The target is 4a-hydroxytetrahydrobiopterin dehydratase from Betaproteobacteria.

Target sequence: MAEFSGEWSVQKRPPRLARRYEFASYGATRGFLDDLAALSEQLGCYPDLNFARTHVNVSLGMNGEEPGTMERDFAMAADAIATRHAS

Starting nanobody, numbered sequentially along its chain: QVQLVESGGGLVQAGGSLRLSCAASGIVSSLLYRAWYRQDPGKQRALVARIMFSGTISYDDSVKGRFTISRDNAKNTVHLQMNSLKPEDTAVYYCNAFDLETSVSYWGQGTQVTVSS

The two are predicted to dock like this:
Amino acid sequence: MAEFSGEWSVQKRPPRLARRYEFASYGATRGFLDDLAALSEQLGCYPDLNFARTHVNVSLGMNGEEPGTMERDFAMAADAIATRHAS
Amino acid sequence: QVQLVESGGGLVQAGGSLRLSCAASGIVSSLLYRAWYRQDPGKQRALVARIMFSGTISYDDSVKGRFTISRDNAKNTVHLQMNSLKPEDTAVYYCNAFDLETSVSYWGQGTQVTVSS
């Protein structure tokens, strides 16, 4: 598994790690959300989510100005999940 | 699909050591993490130690400094070195993995660890 995508942004006020995902269909969006929920349960890490029929905005709170290990691992895993649903 | 097989459990006196092993078969390249859980009678399984594919390691506070999780990628095996064992460590220990490509959690059959005083 690779490092998380450069499409994640590091925000400072408040400190958050955030990314927007876009999908071709409602089915792909729903599949991503279902798999992301499973990931959250496995890691104990629960991002803030904002989503519609074909996009999901994922936002993780950070304790400092840089992502910690949990945020990095979640982001990398979320990117892998999103890739599986891209087509 | 992944199969997990634990070994190394047994009976040991307090203060002693055991080394648990968990061999994985099948496709392991998509596993997000490998972990050890333990289950006391009448309770839910609780995380003991976890190693992420990235190498990040987490321990329950009660085992920090006494237990060490490690990974042997050549053999697709993870280990739990348990030192300075206490009677409170008596439990069934399960190895666990989460497959990121399928979002499926896999569990071994469990291995009994018994620590006598």

Every structure described here, and every gain, loss or lack of change in binding, is a computed estimate rather than a measurement.

The starting nanobody is the first baseline, the best design so far, on which a mutant is built and against which it is judged. Its Ser29, in CDR1, has no steady partner, while Leu100, in CDR3, rests against target Ala77 and Ile81 and hydrogen-bonds through its backbone to target Arg84. Could Ser29Arg/Leu100Ile cost the binder some of its grip?

Yes, the predicted grip loosens, and the baseline stays. The mutant cannot be placed reliably on the target, so its contacts offer no explanation, and neither replacement can be blamed alone.

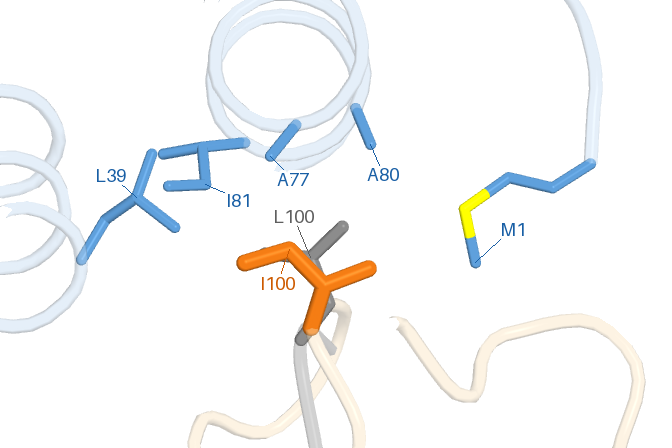
Leu100Ile beside target Met1, Leu39, Ala77, Ala80 and Ile81, with the old side chain in gray, the new one in orange and target residues in blue. These views use one predicted model apiece and draw its polar contacts as dashes; the text follows the consensus of the predictions, so the two can differ.

Binder Phe98, in CDR3, lies against target Gln42. Tighter or looser binding after Phe98Ile?

Much looser, by prediction, so Phe98 stays. No dependable bound arrangement emerges. A flat ring may cover the glutamine in a way that a shorter, branched side chain cannot.

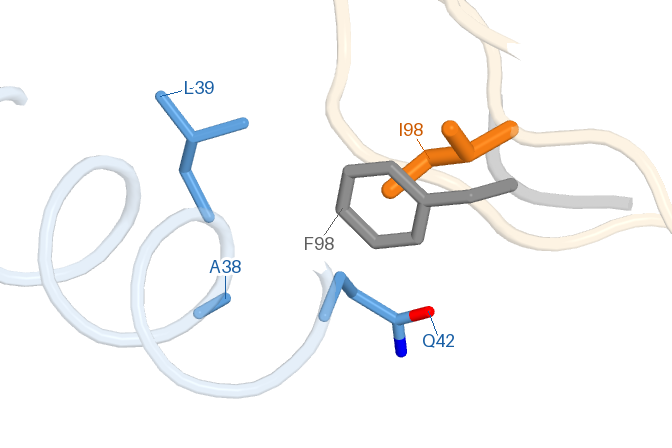
Phe98Ile with target Ala38, Leu39 and Gln42.

The binder's Phe53, in CDR2, leans on target Met1 and Met76, and its Ser103, in CDR3, hydrogen-bonds to target Asp35. How does Phe53Ile/Ser103Pro bind compared with the baseline?

It is predicted to bind far more weakly and is dropped. Its position on the target is uncertain. Isoleucine offers the methionines less surface, and proline removes a hydroxyl while constraining the backbone, so either could contribute.

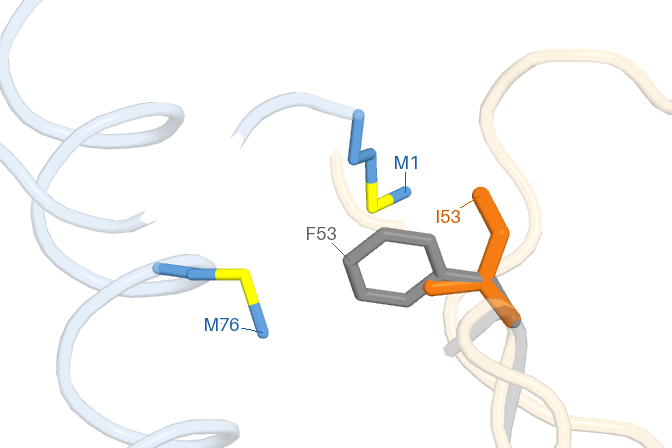
Phe53Ile, laid onto the baseline's pose, with target Met1 and Met76.

Binder Leu32, in CDR1, nestles against target Leu39 and Leu43. Does Leu32Gly damage binding?

It does; computed binding suffers, and leucine is retained. The model settles on no clear complex. Glycine probably leaves the target's leucines less well covered and may also make the loop more flexible.

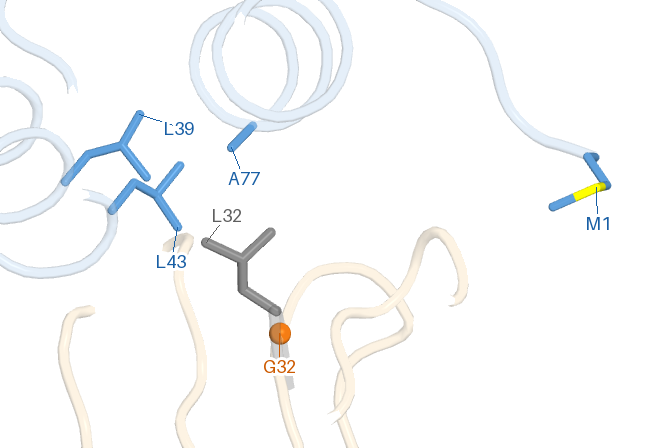
Leu32Gly with target Met1, Leu39, Leu43 and Ala77.

Binder Leu100 sits on the nonpolar side chains of target Ala77 and Ile81. What is the expected outcome of Leu100Tyr relative to the baseline?

Binding is likely impaired, and the baseline stands. The new contacts cannot be trusted, but a long ring with a polar tip plausibly fits this patch less well than leucine.

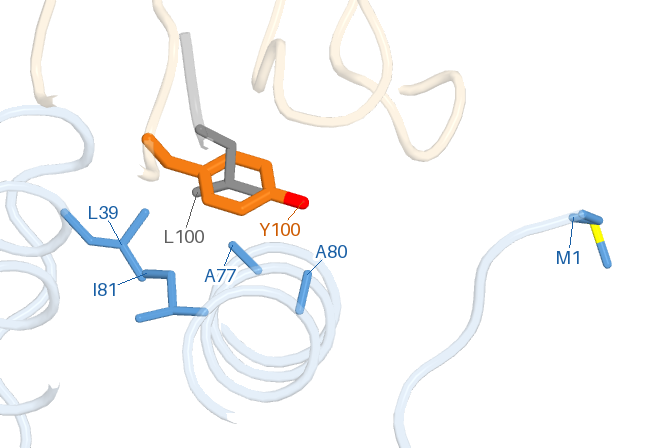
Leu100Tyr with target Met1, Leu39, Ala77, Ala80 and Ile81.

Like Leu100, its CDR3 neighbor Glu101 makes a backbone hydrogen bond to target Arg84. Could Leu100Ile/Glu101Gln weaken the binder's hold?

Yes, the modelled hold loosens, and neither replacement is kept. Ile100 still meets target Ala77 and Ile81, and the backbone bonds survive. Binder Ser103 gains a hydrogen bond to target Arg84, while binder Thr56 loses its bond to target Asp73. These changes do not clearly explain the result; altered branching or the loss of negative charge near the arginine may matter.

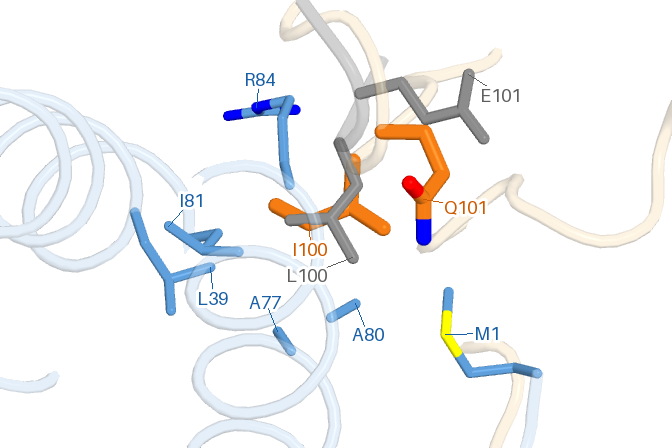
Leu100Ile/Glu101Gln with target Met1, Leu39, Ala77, Ala80, Ile81 and Arg84.

Binder Arg50, in CDR2, hydrogen-bonds to the backbone of target Gln42. Is binding tighter or looser after Arg50Phe?

Far looser in the prediction, so arginine remains. The mutant finds no convincing placement. Phenylalanine's side chain cannot donate a hydrogen bond, which suggests that a polar anchor has been lost.

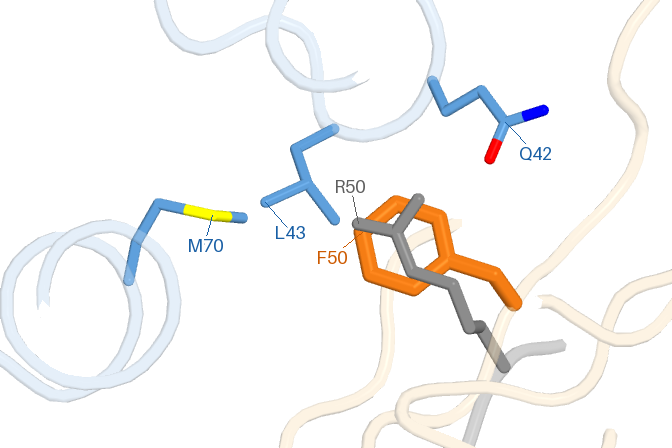
Arg50Phe with target Gln42, Leu43 and Met70.

Binder Phe53 touches target Met1 and Met76, while the backbone of binder Glu101 bonds to target Arg84. How does Phe53Tyr/Glu101Ile compare with the baseline?

It is computed to bind more weakly and is set aside. Its bound geometry is unresolved. An added hydroxyl near the methionines or a lost charge near the arginine could be responsible, but the effects cannot be separated.

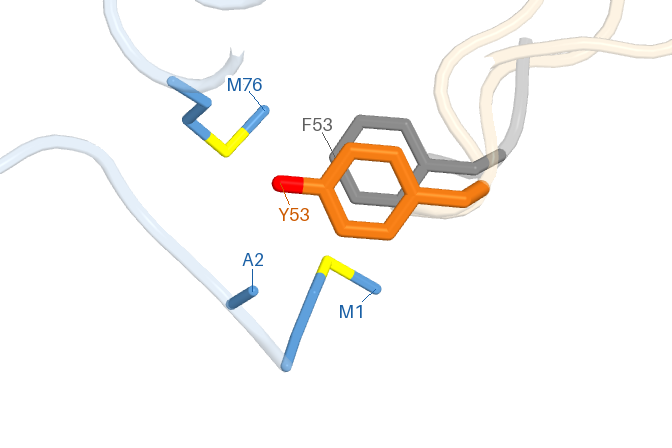
Phe53Tyr with target Met1, Ala2 and Met76.

The ring of binder Phe98 covers target Gln42. Does Phe98Gln harm binding?

It does; predicted binding suffers badly, and the ring stays. No reliable complex results. Since both nonpolar isoleucine and polar glutamine fall far short, the size and flatness of the ring are probably what count.

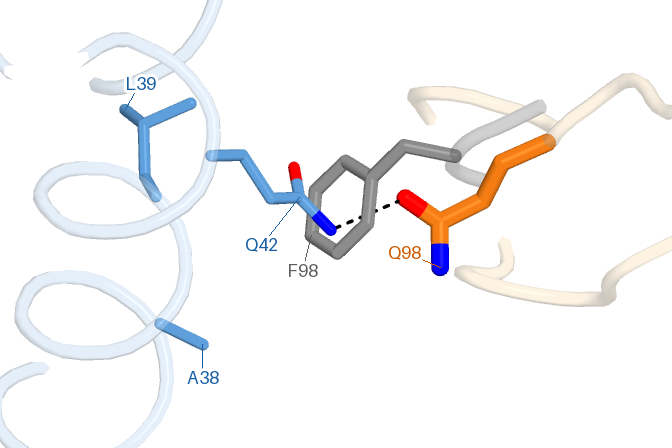
Phe98Gln with target Ala38, Leu39 and Gln42.

The binder's Leu31, in CDR1, makes no lasting contact, and its Ser105, in CDR3, only grazes target Gln42. What outcome is expected for Leu31Tyr/Ser105Leu?

Binding is likely impaired relative to the baseline, which is unchanged. Both replacements add bulk, but without a trustworthy picture of the complex the cause remains open.

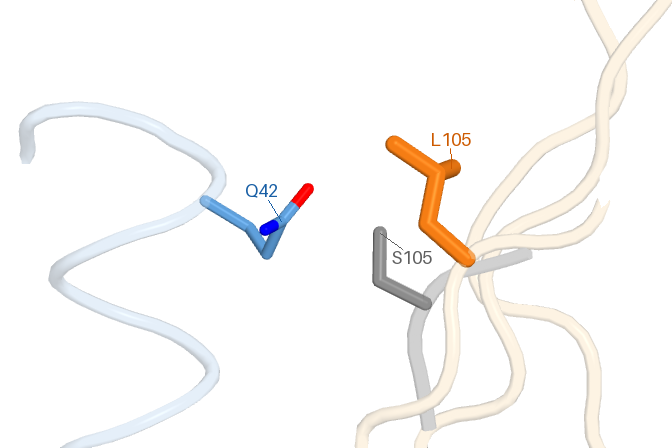
Ser105Leu with target Gln42.

Binder Met52, in CDR2, presses against target Leu43 and Asp73, and binder Ser103 bonds to target Asp35. Could Met52Asn/Ser103His cost the binder some grip?

Yes, the predicted grip loosens greatly, and the pair is discarded. Where the mutant would sit is unclear. Asparagine is shorter and more polar than methionine, and histidine is bulkier than serine; either might disturb the fit.

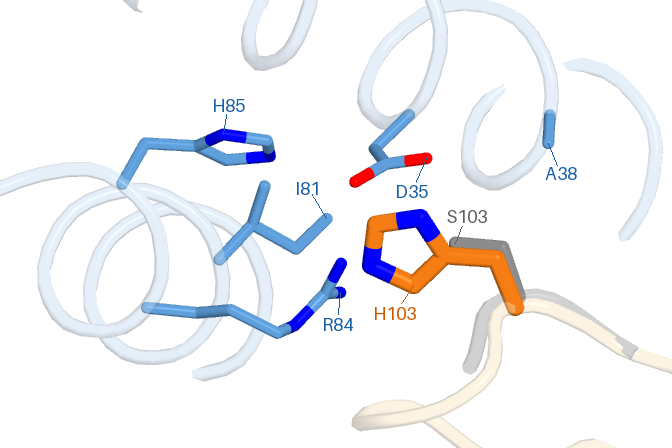
Ser103His, laid onto the baseline's pose, with target Asp35, Ala38, Ile81, Arg84 and His85.

Met52Asn alone changes the binder residue lying against target Leu43 and Asp73 while sparing binder Ser103. Tighter or looser?

Much looser, as computed, again with no well-defined complex, so methionine stays. This replacement suffices for a large loss, probably by removing nonpolar contact. The effect of Ser103His on its own remains unknown.

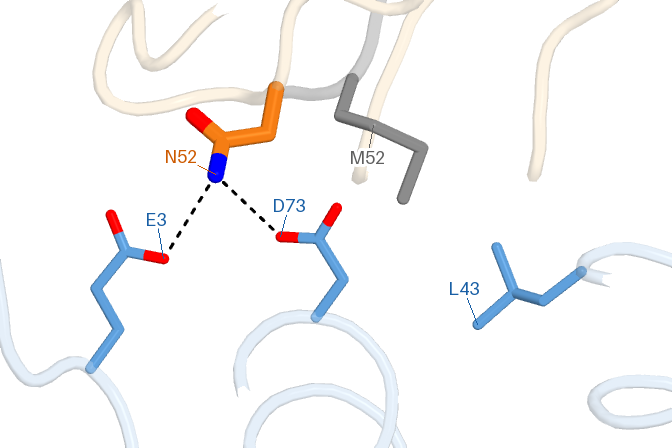
Met52Asn with target Glu3, Leu43 and Asp73.

Binder Tyr33, in CDR1, both rests on and hydrogen-bonds to target Gln42, while binder Leu100 meets target Ala77, Ile81 and Arg84. How does Tyr33Ala/Leu100Phe bind compared with the baseline?

More weakly, the prediction says, and it is not carried forward. Ala33 hardly reaches target Gln42. Phe100 lies on target Met76, Ala77 and Ala80, giving up Ile81 and the backbone bond to Arg84. Elsewhere, binder Asn96 gains a hydrogen bond to target Gln42, and binder Phe98 and Ser103 settle against target Leu39 and Asp35, respectively, but binder Thr56 loses its bond to target Asp73. The gains apparently fail to offset the losses, which could stem from either replacement.

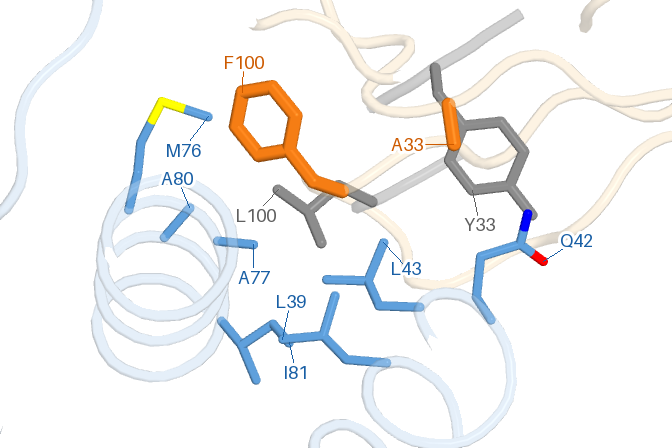
Tyr33Ala/Leu100Phe with target Leu39, Gln42, Leu43, Met76, Ala77, Ala80 and Ile81.

Binder Ser29 has no consistent contact with the target. Does Ser29Gly damage binding?

It doesn't; predicted binding is about the same, and the baseline keeps serine. Glycine finds no steady partner either, so this side chain probably contributes little.

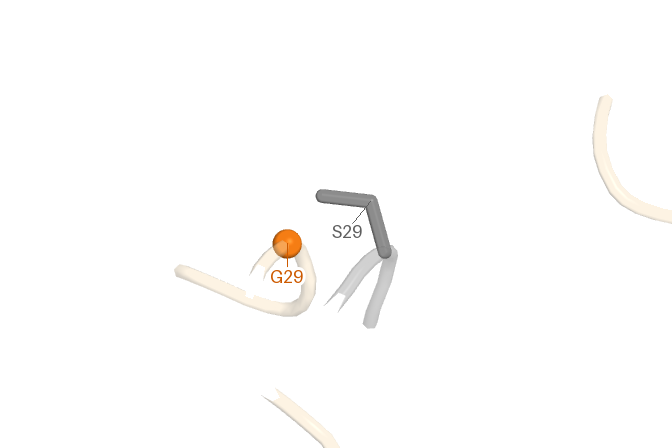
Ser29Gly, with no target residue close enough to be drawn.

Binder Thr56, in CDR2, touches target Thr69 and hydrogen-bonds to Asp73, while binder Ser103 hydrogen-bonds to target Asp35. What is the expected outcome of Thr56Ser/Ser103Met?

Binding is likely much improved, and this mutant becomes the baseline. Ser56 only brushes target Thr69 and Asp73, whereas Met103 stretches across target Asp35, Ala38, Leu39 and Ile81. A long, flexible, nonpolar side chain plausibly fills this largely hydrophobic site better than serine can. That points toward Met103, although neither replacement is tested alone.

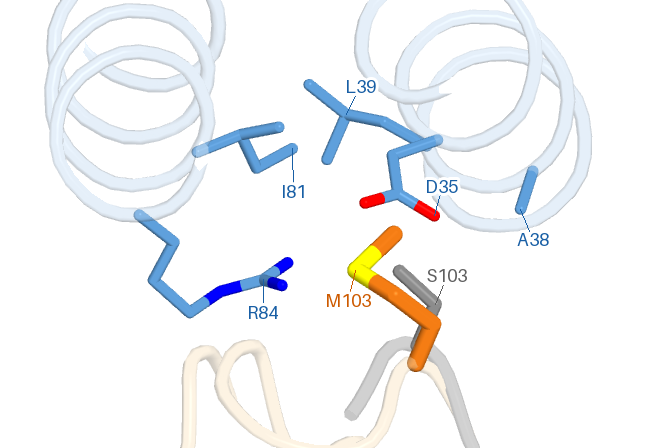
Ser103Met with target Asp35, Ala38, Leu39, Ile81 and Arg84.

In the new baseline, binder Leu32 lies against target Leu43 and Ala77, and binder Ser58, in CDR2, has no steady partner. Could Leu32Asn/Ser58Thr loosen the grip?

Yes, the computed grip loosens, and neither replacement is adopted. The binder shifts, with Asn32 out of steady contact and Thr58 touching target Thr69 and bonding to Asp73. Binder Leu31 now meets target Ala80, and binder Arg50 trades its bond to the target's Gln42 backbone for contact with Leu43. Binder Met52 leaves target Leu43, and binder Ser54 loses its bond to target Asp73. Together with Leu32Gly, this suggests that position 32 prefers a nonpolar side chain, though Thr58 may share the blame.

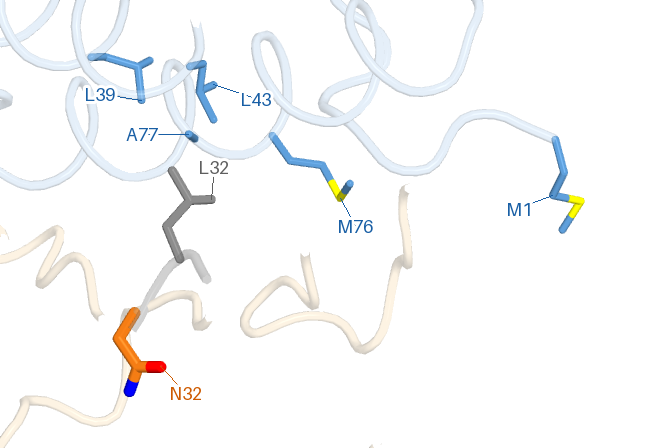
Leu32Asn with target Met1, Leu39, Leu43, Met76 and Ala77.

Binder Tyr33 now hydrogen-bonds to target Gln42 and leans on Leu43. Tighter or looser binding after Tyr33Ile?

Tighter, by prediction, so Ile33 joins Ser56 and Met103 in the baseline. The isoleucine itself only skims target Leu43, but the binder repositions. Its Arg50, Phe53 and Ser54 gain contact with target Leu43, Ala77 and Met76, respectively. Its Leu32 and Met52 part from target Leu43, and its Ser54 stops bonding to target Asp73. The benefit seems indirect, with the smaller side chain perhaps letting CDR2 settle more favorably.

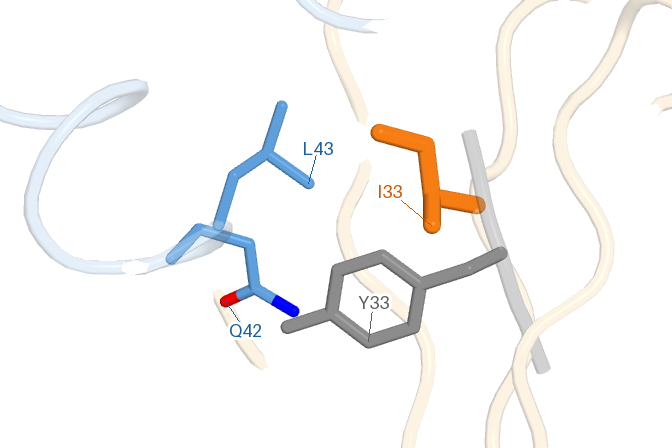
Tyr33Ile with target Gln42 and Leu43.

Binder Leu100 still covers target Ala77 and Ile81, with its backbone bonded to target Arg84. How does Leu100Ser bind compared with this baseline?

It is predicted to bind far more weakly, so leucine stays. Ser100 makes only glancing contact with those residues. A small polar side chain probably leaves the hydrophobic patch unfilled and no longer steadies the backbone for its hydrogen bond.

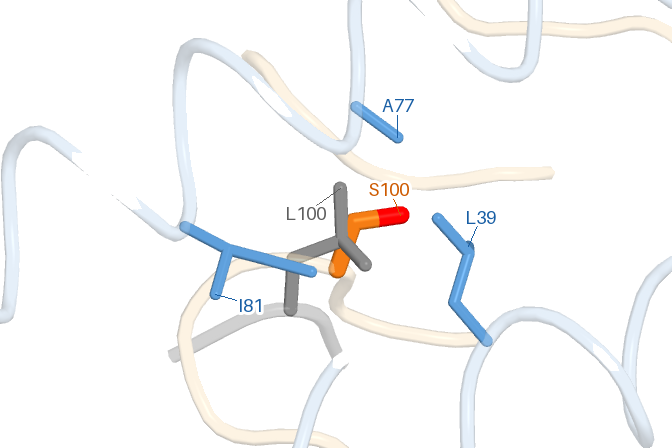
Leu100Ser with target Leu39, Ala77 and Ile81.

The best design overall is Tyr33Ile/Thr56Ser/Ser103Met, with a confidently modelled interface and far better predicted binding than the starting nanobody.

Final sequence: QVQLVESGGGLVQAGGSLRLSCAASGIVSSLLIRAWYRQDPGKQRALVARIMFSGSISYDDSVKGRFTISRDNAKNTVHLQMNSLKPEDTAVYYCNAFDLETMVSYWGQGTQVTVSS

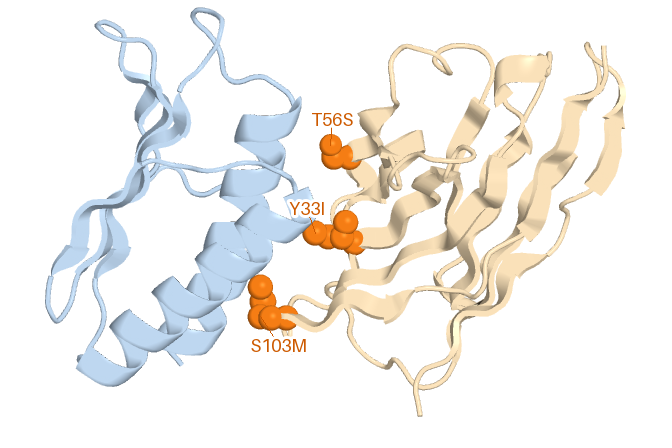
The whole final complex, with the target in pale blue, the binder in pale orange and the side chains of Ile33, Ser56 and Met103 as orange spheres.

The predictions favor a binder that covers the nonpolar surface of the target's helices. In CDR3, that means leucine at 100, over target Ala77 and Ile81 with its backbone bonded to Arg84, and probably a long nonpolar side chain at 103, spanning target Asp35, Ala38, Leu39 and Ile81. Around target Gln42, they favor an aromatic ring at binder position 98 and arginine at 50 to bond to the target's backbone, with binder Asn96 and Ser105 adding hydrogen bonds. Along CDR2, Met52 lies against target Asp73, Ser56 bonds to it in the final complex, and Phe53 and Ser54 cover target Met76. In CDR1, Leu31 meets target Ala80, leucine is preferred at 32, and isoleucine does better than tyrosine at 33 despite giving up a hydrogen bond.

The predictions weigh most heavily against removing the binder's ring at 98, exchanging its Arg50 for phenylalanine, or putting small polar residues at 52 or 100. Glycine at 32 and tyrosine at 100 are also disfavored, while isoleucine and phenylalanine at 100 are suspect but appear only alongside other replacements.